# Side-chain replacements in a minibinder for an S18 acetyltransferase

The target was ribosomal protein S18-alanine N-acetyltransferase from Anaerolineae.

Target sequence: MTQPIPFKIIPLTIEDLPAAAAIETAAYATHPPQRDYQRELNSDLAHYLALRVLFTTLYDSPSDSSLAKLVGVAGFWLLADEIHVVTIAVEPHWKGLGLGEWLFIALLEAGQAAGGQIATLEVRPSNRSALSLYRKYGFEETGRRKAYYPDNEDALILTTPPLADPAYQAFLAAQKIELRQKLSKIEIDQFL

Starting minibinder: MTKEELIAMFKAAKANVEAGRPDLDQMQVTHTDMDAYLEKNPDAELRALFKELIEMMKSNRIIQ

Modelled complex:
């Protein structure tokens, strides 16, 4: 019943690391994170997802891994039963298509499957687009860390309701259906 | 690992944070060991330290 889409989300690999770092640098341009991906990939606590686009232009085969390109990365730490979101980044050329939301839902699902019962994160109050996304997905302010970022901006602490709440799961399911329809209509070859 | 060893690991990690030199690898190892112990050995003192460790990890993961 699910419509095919030319995007695949799988665990981030060591081969992905240069591209993942470049995506984060571009996505967080003003405040790029300093992240040791190799150290984190060796950790049982850190989980990273790769968003790949599957180009079909040469062989009409979306399963050919040599045609897959990394265009997004997401990551969380599983701390006790909390999904602590550490990054959601989409390569700027691919923004505005719903891929960030698609990847974010996948992160929440992966974290829940790994044992997470809620999700939490820190975010700059000045990051209006991120705040809008998180509030759409039911995150609410539960705290604040003073002068958390290197430039002394505070961090807001945002937290979801229990992920297992049937209403929350129904909301996520509805968003996935809407996003999958949107993504199935994208002509990806124009991004070559 | 014993309870006493876990408390020592926590104190070492906390001392590094207080010195301004948080060690995220050290905190991750401590988290893994305390989580495994507490799963089989409920203990109110260790659970309080585990909660404190988690807050230290969250507070120090973004330091640039």

All structures and binding effects described here came from computation, not from measurement.

## Mutant 1: M57L+S59Q

M57L+S59Q led to a predicted loss of affinity relative to the starting design. In the binder's third helix, Met57 had packed against target Leu79, and Ser59 had hydrogen-bonded to target Arg145. The mutant could not be placed reliably, so its contacts were unknown, and neither replacement could be blamed alone.

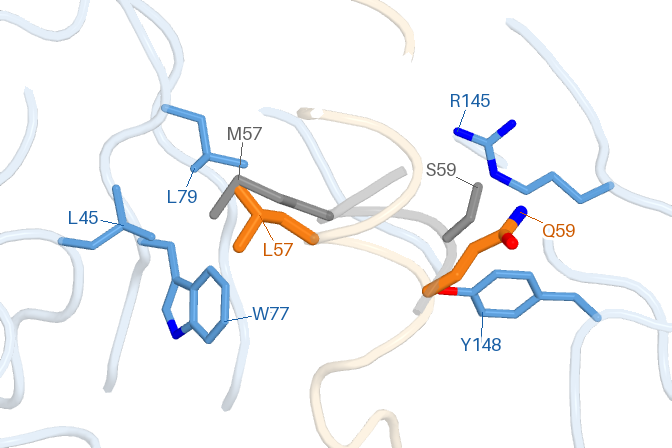
M57L+S59Q near target Trp77, Leu79 and Arg145, with old side chains in gray, new ones in orange and target residues in blue. Each close-up shows one of several predicted models, with close polar atoms joined by dashes; only those that persist from model to model count as bonds in the text.

## Mutant 2: I54V

I54V was a predicted loss for binding. Binder Ile54, also in the third helix, had rested on target Leu79. Valine is one carbon smaller and may have covered that leucine less well, though no dependable bound structure emerged to show it.

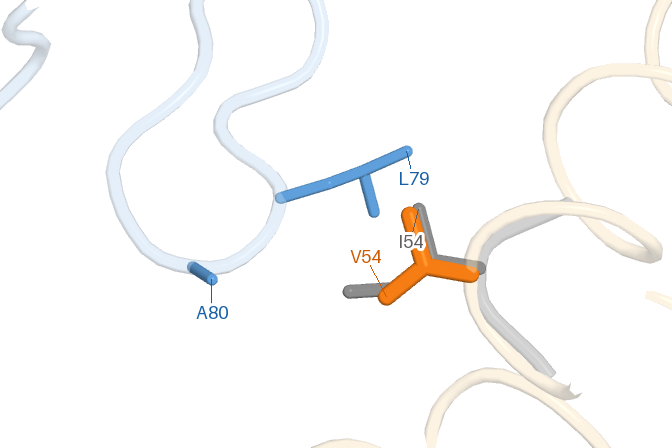
I54V beside target Leu79 and Ala80.

## Mutant 3: Q28I

The model indicated that Q28I weakened the interface. Gln28, in the binder's second helix, had hydrogen-bonded to target Ser43 and packed against Leu45. The mutant's placement was uncertain, but an isoleucine side chain cannot form that hydrogen bond, which plausibly contributed.

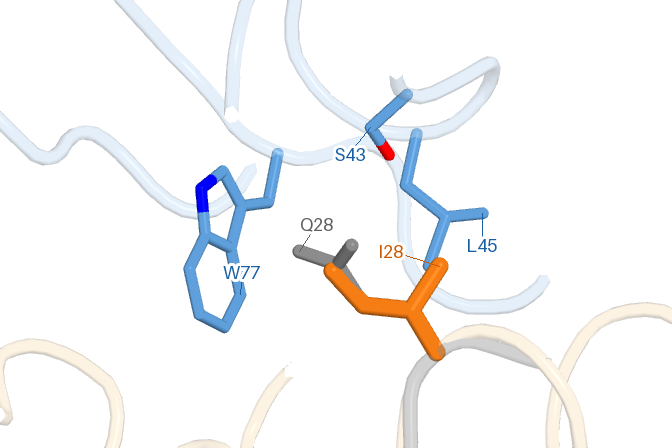
Q28I laid onto the earlier design's pose, with target Ser43, Leu45 and Trp77.

## Mutant 4: H31L+S59Y

When the binder took on H31L+S59Y, its predicted engagement with the target was impaired. Second-helix His31 had touched target Leu45 and Leu79 and hydrogen-bonded to the Ala80 backbone. Leucine lacks the polar atoms for that bond, and tyrosine is far bulkier than the serine that had bonded to target Arg145. Without a credible pose, either remained suspect.

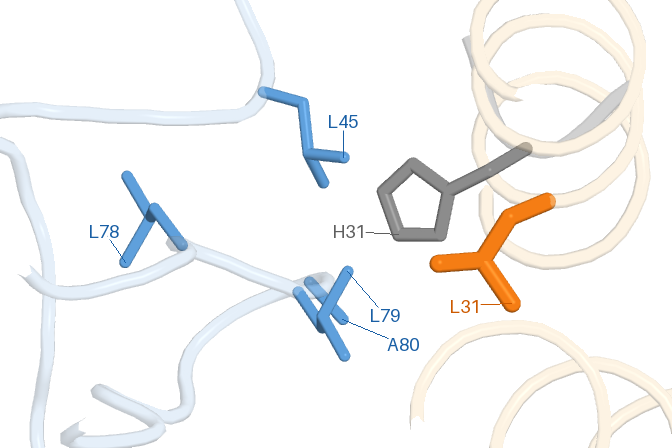
H31L among target Leu45, Leu79 and Ala80.

## Mutant 5: F50V

With F50V present, the binder's hold was expected to loosen. Phe50, in the third helix, had lain against Ala80 in a target loop. Valine may have been too short to reach it, although the model settled on no clear arrangement.

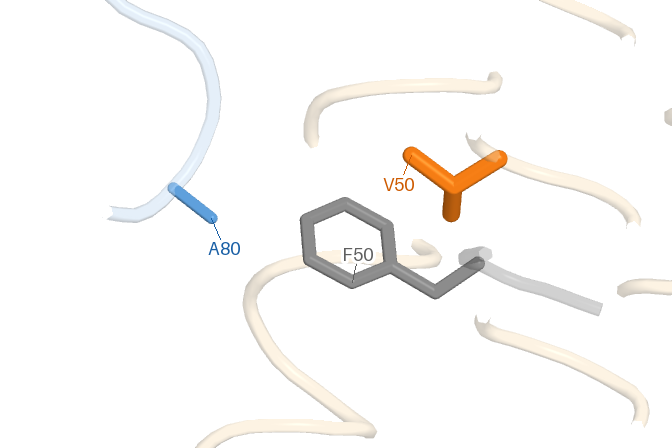
F50V next to target Ala80.

## Mutant 6: D25N+Q28M

D25N+Q28M brought a drop in predicted affinity. In the binder's second helix, Asp25 had formed a salt bridge with target Arg39, and Gln28 had bonded to target Ser43. The replacements removed a negative charge and a polar amide, respectively. Either could have mattered, and the new contacts were unresolved.

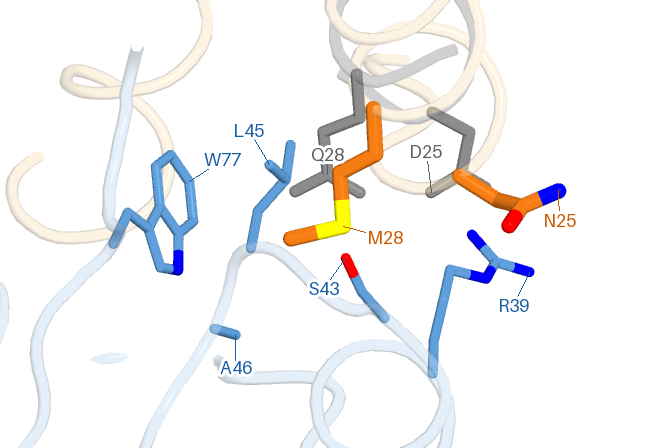
D25N+Q28M near target Arg39, Ser43 and Leu45.

## Mutant 7: R61H

R61H was roughly binding-neutral in the prediction, so the start remained the running best. Arg61, in the binder's C-terminal loop, had packed against target Trp77, His84 and Val86, hydrogen-bonded to His84 and paired with Glu122, but it also sat near the target's positive Arg35. Histidine kept only the Trp77 and Val86 contacts. Relief from repulsion may have offset the lost interactions.

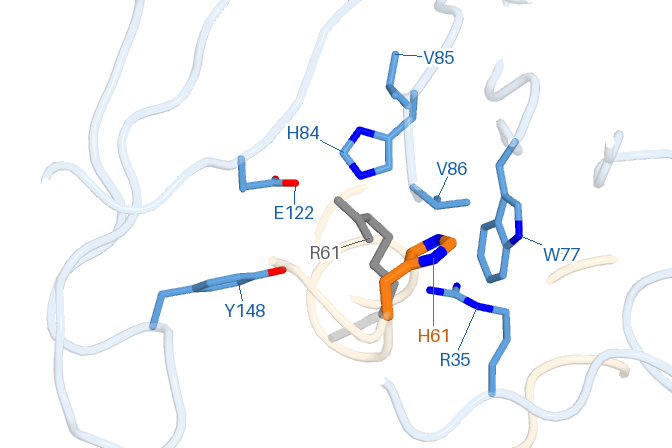
R61H with target Arg35, Trp77, His84, Val86 and Glu122.

## Mutant 8: H31F+Q64Y

According to the model, H31F+Q64Y weakened the interface. Phenylalanine kept a ring at binder position 31 but could not reproduce histidine's hydrogen bond to the target Ala80 backbone. Terminal Gln64 had touched target Gln34. The mutant had no trustworthy pose, and the two effects could not be separated.

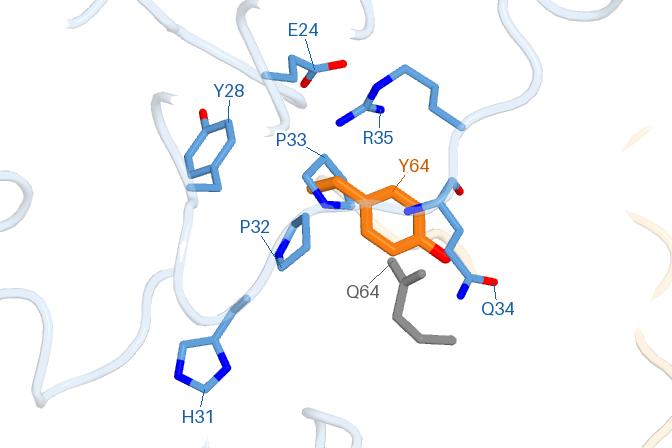
Q64Y laid onto the earlier design's pose, near target Tyr28, Pro33 and Gln34.

## Mutant 9: K58R+I62V

Once the binder carried K58R+I62V, its computed engagement suffered. Third-helix Lys58 had formed a salt bridge with target Glu82, packed against Leu79 and His84, and bonded through its backbone to Tyr148. Binder Ile62, in the loop, had leaned on target Tyr148 and Tyr149. Both replacements were conservative, so altered shape was a possible cause, but the bound geometry stayed uncertain.

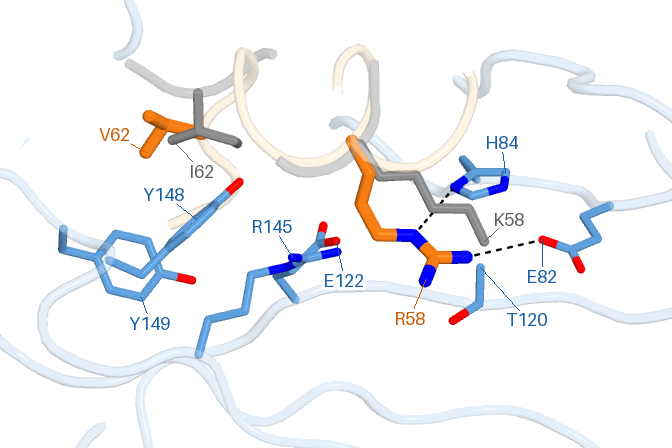
K58R+I62V near target Glu82, His84, Tyr148 and Tyr149.

## Mutant 10: D25I+I62L

With D25I+I62L in place, the binder's grip was predicted to slacken. Isoleucine at position 25 could not maintain the salt bridge to target Arg39, and leucine reshaped the side chain that had met target Tyr148 and Tyr149. No reliable complex was obtained. Both mutants lacking Asp25 thus fared worse, though each carried a second replacement.

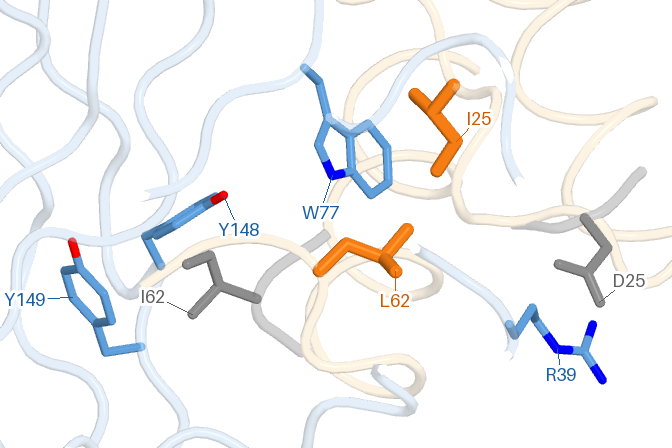
D25I+I62L with target Arg39, Trp77, Tyr148 and Tyr149.

## Mutant 11: Q28E+S59I

Q28E+S59I produced a predicted affinity gain and became the running best. Binder Glu28 kept glutamine's contacts with target Ser43 and Leu45 and added a salt bridge to Arg39, as suits a side chain of similar shape with a negative charge. Binder Ile59 traded serine's hydrogen bond to target Arg145 for packing against that residue, whose long side chain offers nonpolar surface. The credit belonged to the pair.

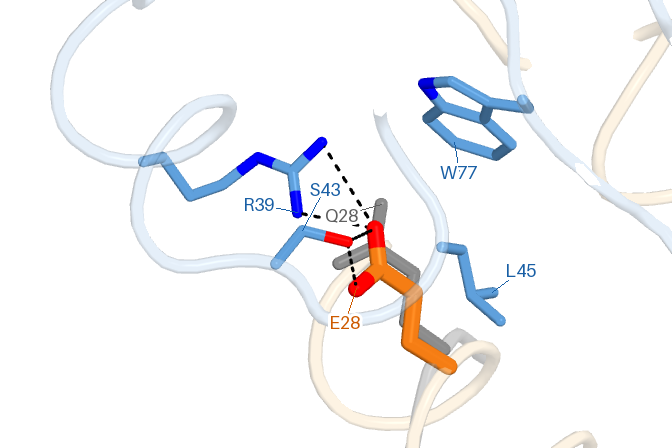
Q28E beside target Arg39, Ser43 and Leu45.

## Mutant 12: E28R

E28R was a large predicted loss for binding against the new running best. Binder Glu28 had paired with target Arg39 while contacting Ser43 and Leu45. Arginine reversed the charge and added bulk, probably turning attraction into repulsion, though the mutant could not be positioned with confidence.

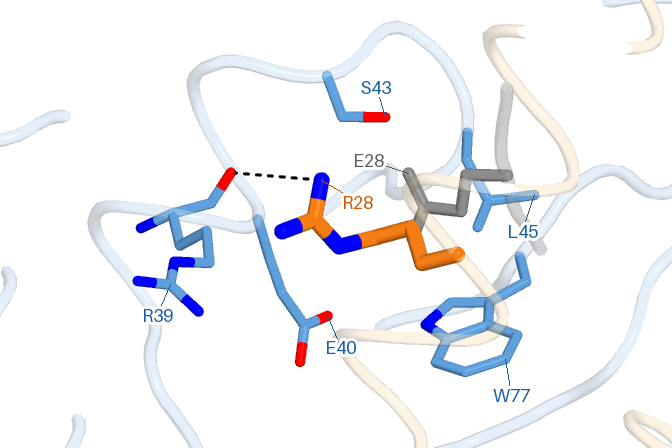
E28R near target Arg39, Glu40, Ser43 and Leu45.

## Mutant 13: R61L

The model indicated that R61L strengthened the interface, and it joined Q28E+S59I in the running best. In this background, binder Arg61 had packed against target Trp77 and Val86 and sat near Arg35, without its earlier bridge to Glu122. Leucine kept the packing and shed a charge that apparently no longer paid its way. Binder Lys58 also lost both an unfavorable approach to target Arg145 and its backbone bond to Tyr148.

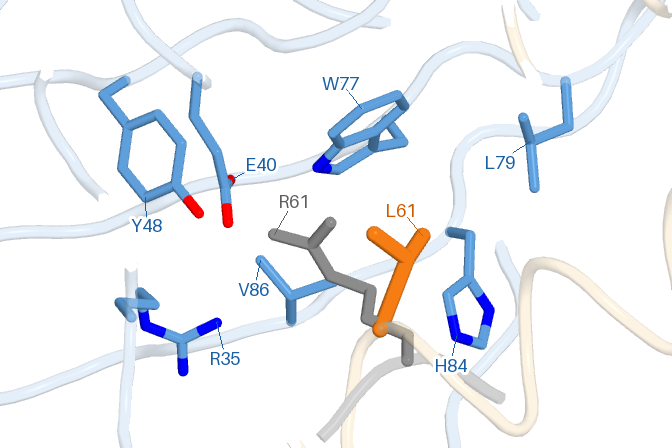
R61L with target Arg35, Trp77 and Val86.

## Mutant 14: L61M

When the binder took on L61M, its modelled engagement was impaired. Leu61 had touched both Trp77 and Val86 on the target's strands, whereas methionine touched only Trp77. Branched leucine seemed to fit this hydrophobic patch better than a flexible, unbranched chain.

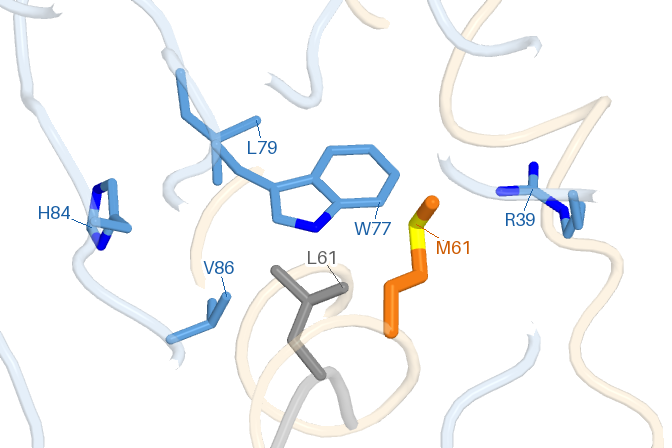
L61M beside target Trp77, His84 and Val86.

## Mutant 15: E28R

With E28R present, now alongside Leu61, the binder's hold was expected to loosen sharply. Here Glu28 had hydrogen-bonded to the target Asp44 backbone as well as engaging Arg39, Ser43 and Leu45. The arginine mutant again lacked a convincing pose, consistent with a site that favored a negative charge.

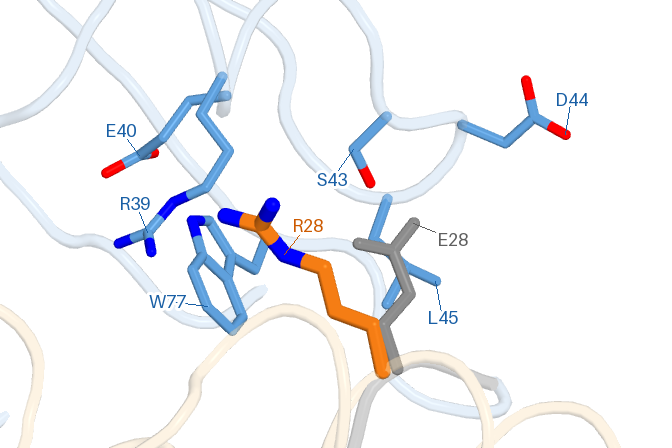
E28R among target Arg39, Ser43, Asp44 and Leu45.

## Mutant 16: I59S+L61H

I59S+L61H lowered predicted affinity. Binder Ile59 had packed against target Arg145 and bonded through its backbone to Tyr148, while serine only grazed them. His61 retained leucine's contacts with target Trp77 and Val86, but with a more polar side chain. Binder Lys58 regained its backbone bond to target Tyr148 and its like-charge approach to Arg145. Poorer packing at either replaced position might have contributed.

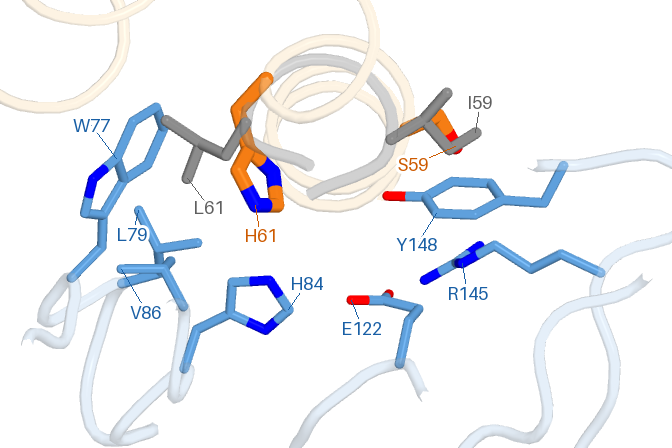
I59S+L61H near target Trp77, Val86, Arg145 and Tyr148.

## Mutant 17: I54V+I63K

I54V+I63K was a computed gain for binding, and both replacements entered the running best. In the binder's loop, Ile63 had touched only target Tyr148. Lys63 packed against target Val86, Glu122 and Tyr148, forming a salt bridge with Glu122 and a hydrogen bond to Tyr148. Binder Val54 still met target Leu79, although Lys58 no longer did. Since I54V alone had fared worse earlier, lysine was the likelier contributor, but it was never tested separately.

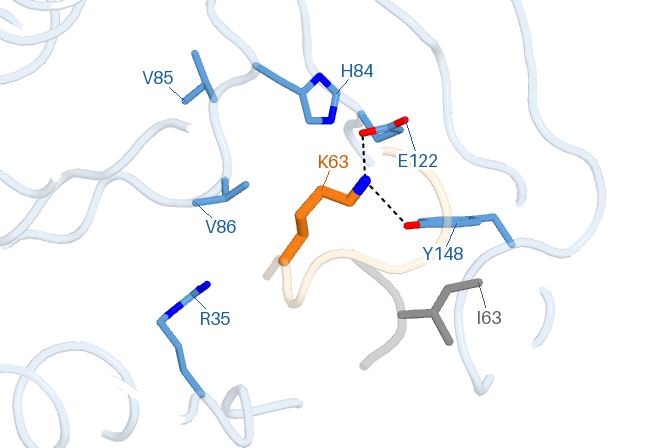
I63K, with the old binder laid onto the new pose, near target Val86, Glu122 and Tyr148.

## Mutant 18: I62E

In the model, I62E weakened the interface, and it was not kept. Binder Ile62 had by now come to rest on target Arg35, also bonding to it through the backbone. Glutamate instead lay against target Tyr148, close to the negative Glu122. Binder Lys63 lost its packing and salt bridge with Glu122, and binder Leu24 lost contact with target Trp77. Charge repulsion may have unsettled the loop.

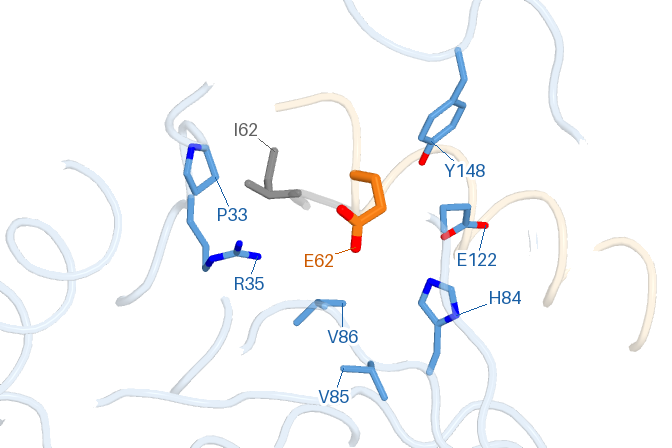
I62E with target Arg35, Glu122 and Tyr148.

## The final design: Q28E+I54V+S59I+R61L+I63K

Mutant 17 was the best overall, with a confidently modelled interface and far better predicted binding than the start.

Final sequence: MTKEELIAMFKAAKANVEAGRPDLDQMEVTHTDMDAYLEKNPDAELRALFKELVEMMKINLIKQ

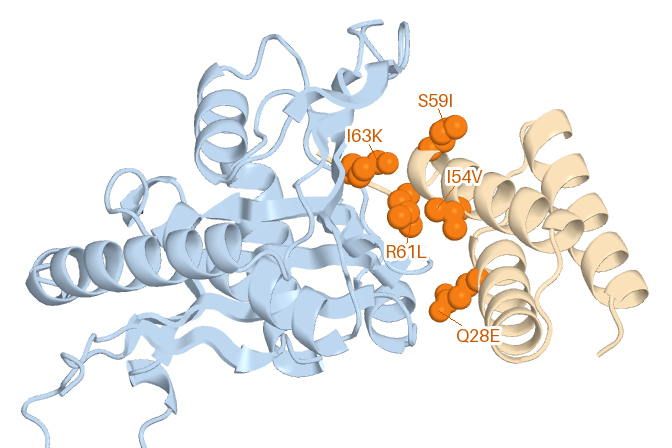
The whole final complex, with the target in pale blue, the binder in pale orange and side chains that differ from the start as orange spheres.

## What this target wanted from a binder

On the binder's second helix, the predictions favored acidic side chains facing target Arg39: Asp25 and especially Glu28, which also hydrogen-bonded to target Ser43 and the Asp44 backbone. Binder His31 combined packing with a bond to the target Ala80 backbone, although it was only ever replaced in double mutants.

Hydrophobic side chains covered target Trp77, Leu79, Ala80 and Val86, supplied by binder Leu24, Phe50, Val54, Met57 and Leu61. Position 50 favored phenylalanine over valine, and position 61 favored leucine among the residues tried. Binder Ile59 and Ile62 packed against target Arg145 and Arg35, respectively. Complementary charges completed the interface, with binder Glu55, Lys58 and Lys63 pairing in turn with target Arg145, Glu82 and Glu122.

The predictions argued most strongly against arginine at binder position 28. They also disfavored isoleucine there, glutamate at 62 and methionine at 61, while valine at 54 appeared in an improved design only together with Lys63.